Scientist: The target is a DUF2249 domain-containing protein from Streptomyces.

Target sequence: MKRAPVIVHPPSTGGRRVTLHGHDLGRALRPGDVAAILRRAGFSTARFVWEDTGVIEWRDGGPDTWQMP

Starting minibinder: SSISFRRLLREIQRKRDEYVRNRGRRTIAEGKRRARRAARRAIRAAGGPPTPGQLEDIDDAVDLMFDAVEEEDARLRA

Folding the sequences together gives this model.
Amino acid sequence: MKRAPVIVHPPSTGGRRVTLHGHDLGRALRPGDVAAILRRAGFSTARFVWEDTGVIEWRDGGPDTWQMP
Amino acid sequence: SSISFRRLLREIQRKRDEYVRNRGRRTIAEGKRRARRAARRAIRAAGGPPTPGQLEDIDDAVDLMFDAVEEEDARLRA
């Protein structure tokens, strides 16, 4: 099984870390920050689906989960 | 607070698909405007005006989701 290129890591102090192919692209405080981070890194796909585990993996919570447990 | 960002993304995706089906009849700018409007409408239907944060999130998501479609359009016209 192929690992998703984009990983949004669990919420932590300072937001959710976003990696692309394992490279740290920064932290997001809101869902739109993830989009902005990916655009800045040059990530673009016509078939981007925020719930597609072949593209993006949301660890310990989806795009509506931003608070630490 | 009542509408999930996931639902807003689905509205944006639906409008991106609509743009693709209507290629040649609409500009990318029109497609993006329609996507933003659909997301805002969904927020209002769920109970209130969009917050500044929601508007920013929508703009960012629309821009990302239309980037590759816009690039493909330019390639096809070259």
């Amino acid at each position: 099984m192929k690992r998703a290129p984009v990983i949004v890591h669990p919420p932590s102090t300072g937001g959710r870390r976003v990696t692309l192919h394992g490279h740290d692209l920064g932290r997001a405080l809101r869902p739109g920050d993830v989009a902005a981070i990916l655009r800045r890194a040059g990530f673009s796909t016509a078939r981007f689906v925020w719930e597609d585990t072949g593209v993006i993996e949301w660890r310990d919570g989806g795009p509506d989960t931003w608070q630490m447990p | 607070s009542s509408i999930s960002f996931r639902r807003l993304l689905r509205e944006i995706q639906r409008k991106r698909d609509e743009y693709v089906r209507n290629r040649g009849r609409r500009t990318i700018a029109e497609g993006k405007r329609r996507a933003r409007r659909a997301a805002r409408r969904a927020i209002r239907a769920a109970g209130g005006p969009p917050t500044p944060g929601q508007l920013e999130d929508i703009d960012d998501a629309v821009d990302l989701m239309f980037d590759a479609v816009e690039e493909e359009d330019a390639r096809l016209r070259a």

Nothing here is measured: the structures and outcomes all come from computational prediction.

What does M65E do, in the binder's third helix?

Colleague: It brings a predicted gain and becomes the running best. Met65 only grazes the target's Phe48 and Trp50, whereas Glu65 hydrogen-bonds to Trp50. A carboxylate suits the indole NH of tryptophan, which may outweigh the loss of a salt bridge between binder Arg10 and target Glu51.

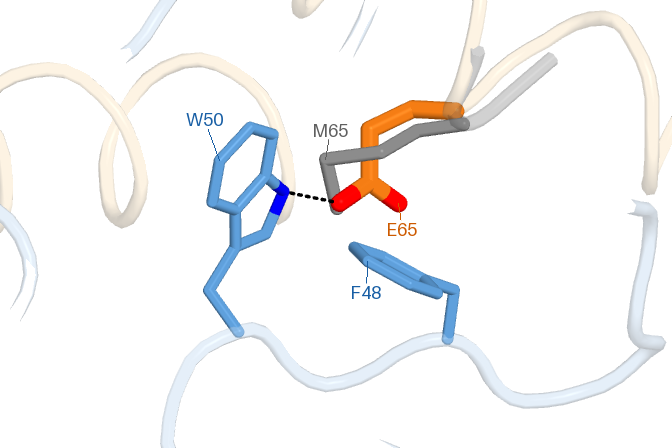
M65E beside target Phe48 and Trp50, with the old side chain gray, the new one orange and target residues blue. These views use one predicted model apiece and draw its polar contacts as dashes; the description keeps to bonds found in a majority of the models.

Scientist: What about F5H with L9Q, both in the first helix?

Colleague: The calculation strongly disfavors the pair, so we keep the running best. Phe5 lies against the target's Pro31, Trp50 and Pro63, and Leu9 also leans on Trp50. The mutant has no reliable placement on the target. Polar side chains probably cover this nonpolar patch poorly, though neither mutation can be blamed individually.

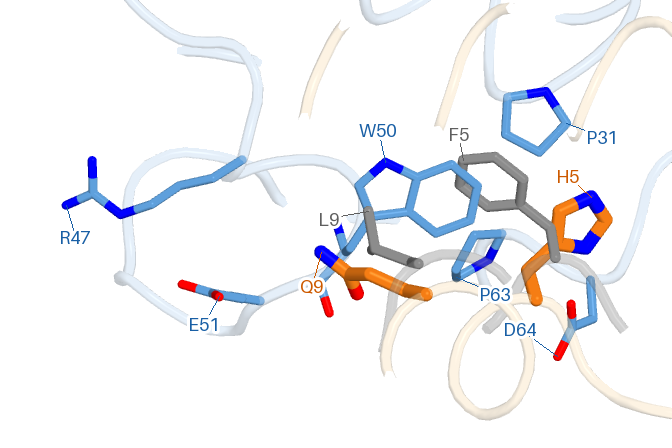
F5H and L9Q near target Pro31, Trp50 and Pro63.

Scientist: And F5R with L9Y at those same positions?

Colleague: That is a large predicted loss, with no trustworthy binding mode to inspect. Arginine would bring a charge to the proline and tryptophan rings that Phe5 covers, and tyrosine is bulkier than Leu9. Either could be responsible, and both are dropped.

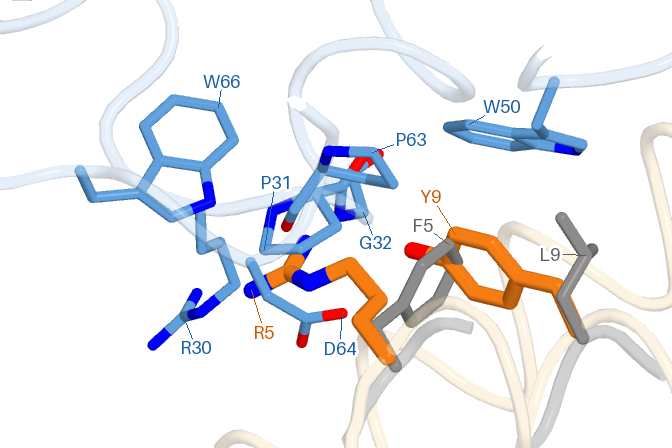
F5R and L9Y overlaid on the earlier design's pose, near target Pro31, Trp50 and Pro63.

Scientist: How does Q13R fare, further along the first helix?

Colleague: The modelled interaction gets much weaker, and the mutant is set aside. Gln13 just brushes the target's Val49 and Trp50, yet with the longer, positively charged arginine the binder's position becomes uncertain. Such light contacts don't explain so large an effect.

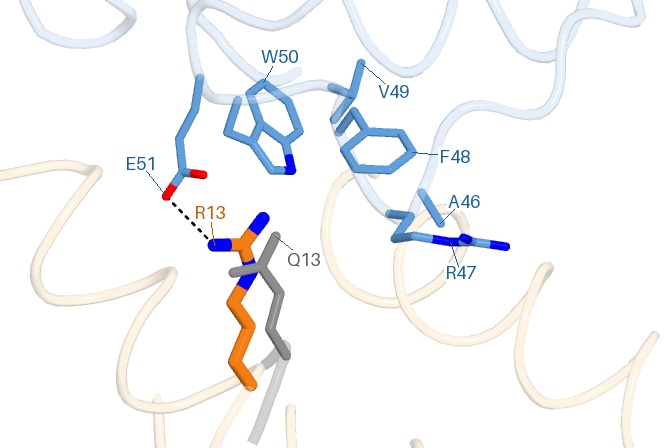
Q13R near target Val49, Trp50 and Glu51.

Scientist: What happens with D57Q and L64F in the third helix?

Colleague: Together they are predicted to be very damaging, so neither stays. Asp57 forms a salt bridge with target Arg30 and a hydrogen bond to the backbone of Gly32, while Leu64 nestles against Ala35, Arg39 and Phe48. The mutant cannot be placed with confidence. Losing the charge or crowding the leucine's site could each account for that.

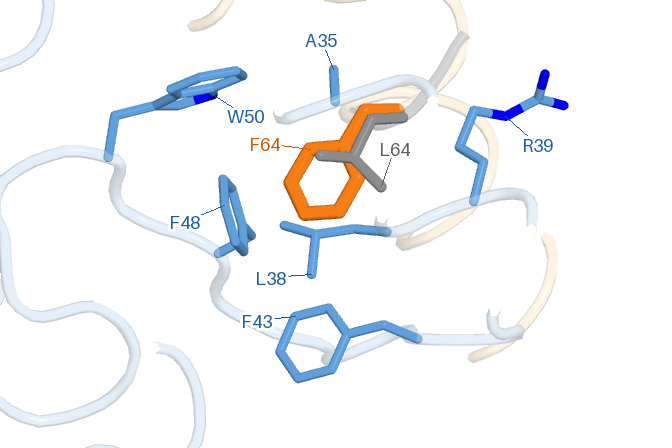
L64F overlaid on the earlier design's pose, near target Ala35, Arg39 and Phe48.

Scientist: What about D60N in that helix?

Colleague: The calculation favors it, making it the running best. Asp60 simply rests on target Gly32, while Asn60 keeps that contact and adds a hydrogen bond to its backbone. The amide has a similar size, can donate a hydrogen bond and removes a negative charge near target Asp33, all of which may help.

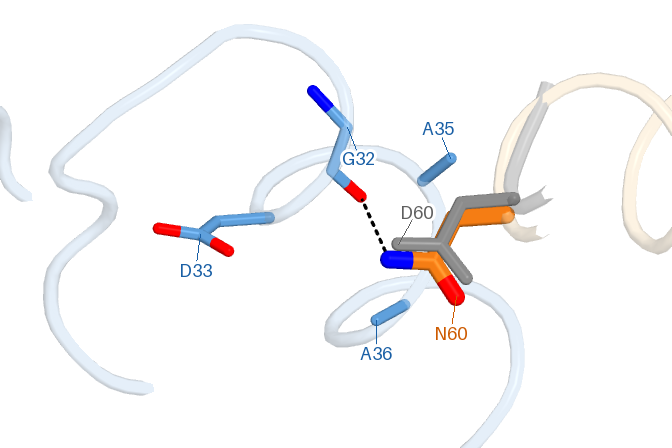
D60N beside target Gly32 and Asp33.

Scientist: Suppose Q13R is combined with A61L, in the third helix?

Colleague: That gives a large predicted gain, and both join the running best. Ala61 hardly reaches target Ala35, but Leu61 fits against Pro31, Gly32 and Trp50, plausibly filling a nonpolar gap. Position 13 trades glutamine's contact with target Phe48 for a salt bridge from arginine to Glu51. Elsewhere, binder Asp67 gains a hydrogen bond to target Thr45, and binder Asp57 loses its salt bridge to target Arg30.

Scientist: How does that square with Q13R alone?

Colleague: Its effect seems to depend on context, since Asn60 and Leu61 were both absent then. A61L is not tested alone, so we can't divide the credit.

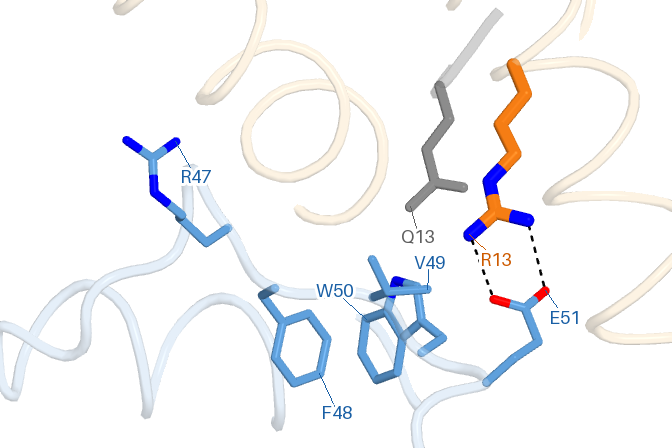
Q13R near target Phe48 and Glu51.

Scientist: What does E71Y do, toward the end of the third helix?

Colleague: It is predicted to be tolerated, with essentially no change, so Glu71 stays. Both side chains touch target Ala46. The ring finds no new partner, which suggests this edge of the interface is fairly undemanding.

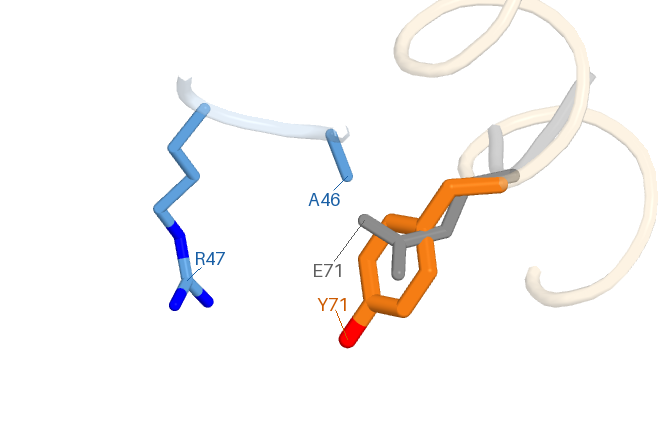
E71Y beside target Ala46 and Arg47.

Scientist: And F5W, back in the first helix?

Colleague: The modelled interaction weakens sharply, and we retain Phe5. Like phenylalanine, tryptophan meets the target's Pro31, Trp50 and Pro63, and its backbone still hydrogen-bonds to Asp64. The contacts therefore don't account for the loss, though the larger ring may fit less comfortably.

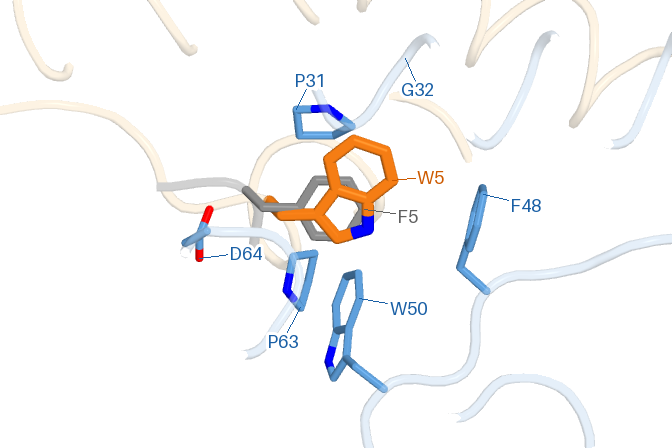
F5W among target Pro31, Trp50, Pro63 and Asp64.

Scientist: How about L9F together with N60Q?

Colleague: The pair is heavily disfavored by the calculation and is not kept. Phe9 adds target Val49 to leucine's contact with Trp50. Gln60 reaches target Ala36 but lacks asparagine's hydrogen bond to Gly32. Meanwhile binder Leu61 leaves target Pro31 and Gly32, and binder Arg6 replaces Arg13 in the salt bridge to target Glu51. Either larger side chain might be shifting the fit.

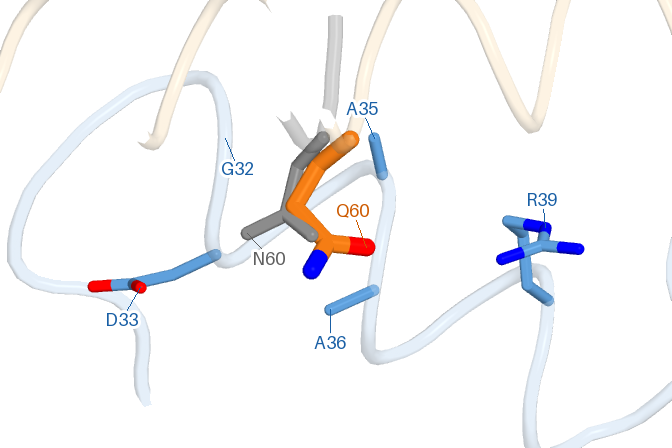
N60Q near target Gly32 and Ala36.

Scientist: What comes of L64E?

Colleague: A predicted loss, so Leu64 remains. The leucine sits among the target's Ala35, Thr45, Phe48 and Trp50, and glutamate keeps these neighbors except Thr45. It gains no salt bridge or hydrogen bond, so it probably pays for putting a charge in largely nonpolar surroundings.

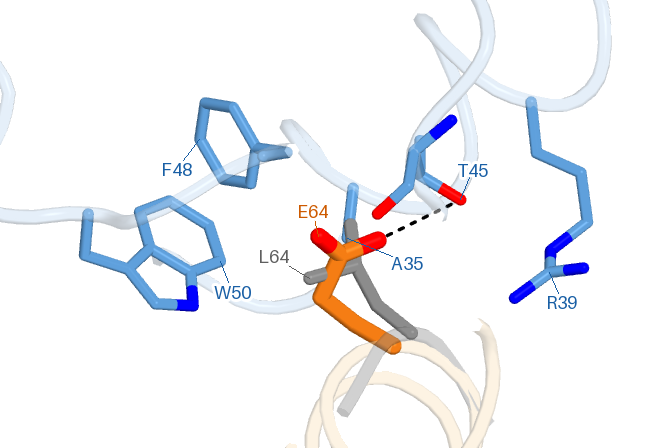
L64E among target Ala35, Thr45, Phe48 and Trp50.

Scientist: And L61M, which swaps one hydrophobic side chain for another?

Colleague: It is predicted to be highly damaging, and the running best stands. Methionine gives up leucine's contacts with the target's Pro31, Gly32 and Trp50 and only skims Ala35, much as alanine did. Hydrophobicity alone seems insufficient here, and leucine's branched shape is probably what fits.

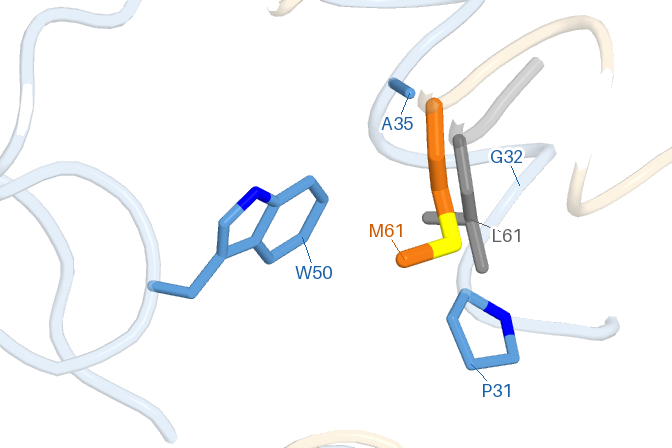
L61M near target Pro31, Gly32, Ala35 and Trp50.

Scientist: What about D67Y, further down the third helix?

Colleague: The modelled interaction becomes far weaker, so we keep Asp67. The aspartate makes a salt bridge with target Arg39 and a hydrogen bond to Thr45. Tyrosine lies against Arg39, Gly42 and Phe43 but makes neither bond, and binder Leu61 slips off target Pro31 and Gly32. The added surface contact apparently cannot replace a well-placed carboxylate.

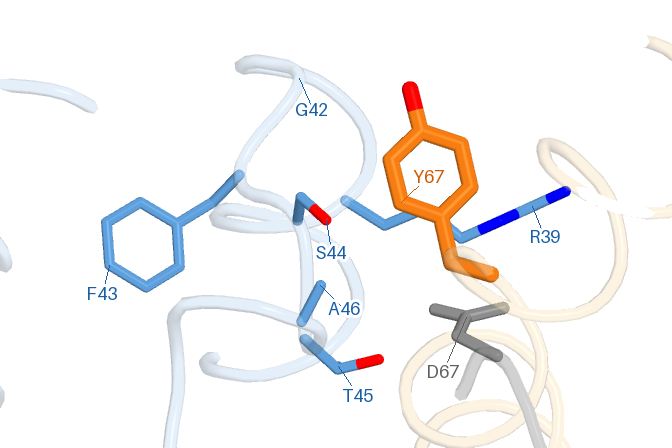
D67Y near target Arg39, Gly42, Phe43 and Thr45.

Scientist: What if N60D restores the original aspartate?

Colleague: The result is a large predicted loss, and Asn60 stays. Aspartate still touches target Gly32, but the backbone hydrogen bond is gone and its charge sits near target Asp33. Binder Leu61 also loses target Pro31 and Gly32. That may be why the effect exceeds the earlier gain from D60N, when there was no leucine to displace.

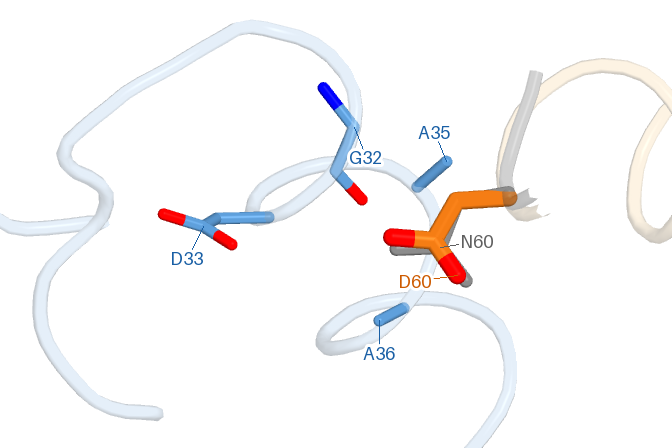
N60D beside target Gly32 and Asp33.

Scientist: How does E65Q compare?

Colleague: The calculation disfavors it strongly, so Glu65 is retained. Glutamine lacks the hydrogen bond to target Trp50, making only glancing contact with it and Thr45. Binder Leu61 again leaves target Pro31 and Gly32, and binder Leu64 loses target Phe48. Glutamate is a stronger hydrogen-bond acceptor than glutamine or methionine, and may help seat the whole helix.

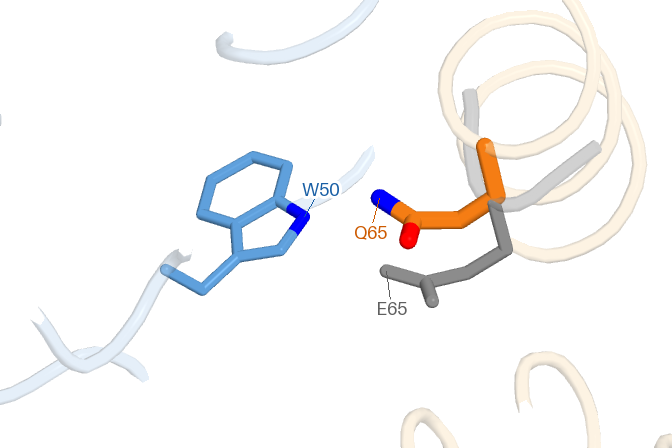
E65Q beside target Trp50.

Scientist: And N60S?

Colleague: It is predicted to be very damaging and is discarded. Serine keeps the contact with target Gly32 but lacks asparagine's hydrogen bond to the backbone, perhaps because it is too short. Since serine is neutral, avoiding a negative charge is evidently not enough at this position.

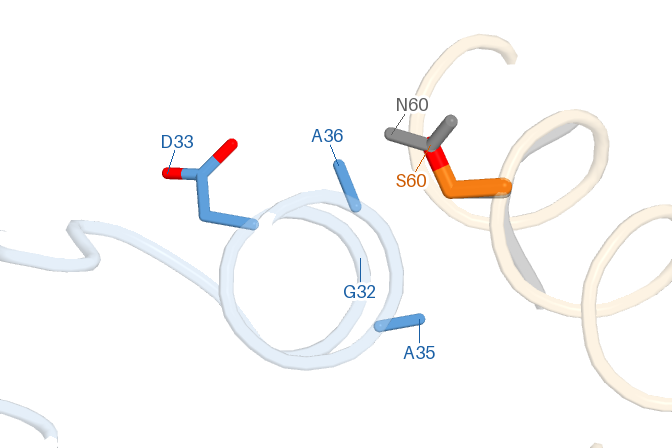
N60S beside target Gly32 and Asp33.

Scientist: Which design is best overall?

Colleague: The one carrying M65E, D60N, Q13R and A61L. It shows a large predicted gain over the start, and its interface is modelled with confidence.

Final sequence: SSISFRRLLREIRRKRDEYVRNRGRRTIAEGKRRARRAARRAIRAAGGPPTPGQLEDIDNLVDLEFDAVEEEDARLRA

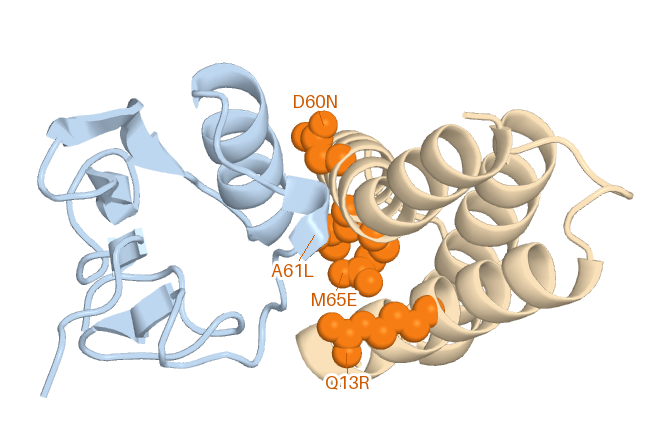
The final complex, with the target pale blue, the binder pale orange and side chains that differ from the start as orange spheres.

Scientist: So what does this target want from a binder?

Colleague: The predictions favor closely fitted nonpolar side chains around the target's Pro31, Phe48 and Trp50. On the binder, that means phenylalanine at 5 and leucines at 61 and 64. Leu9 belongs to this group too, though it is only varied alongside other mutations.

Around that core, they favor specific polar partners: Glu65 for target Trp50, Asn60 for the backbone of target Gly32, and Asp67 for target Arg39 and Thr45. Arg13 pairs with target Glu51, but is favored only in a design that also has Asn60 and Leu61. Binder Asp57 and Asp63 add contacts to target Gly32 and Arg39 respectively, while position 71 tolerates either glutamate or tyrosine.

The calculations argue against charge in the nonpolar core, a larger ring at 5, an acid at 60 and losing the carboxylate at 65 or 67. Even conservative swaps can be costly, and several disfavored mutants share one feature: binder Leu61 comes away from the target's Pro31 and Gly32.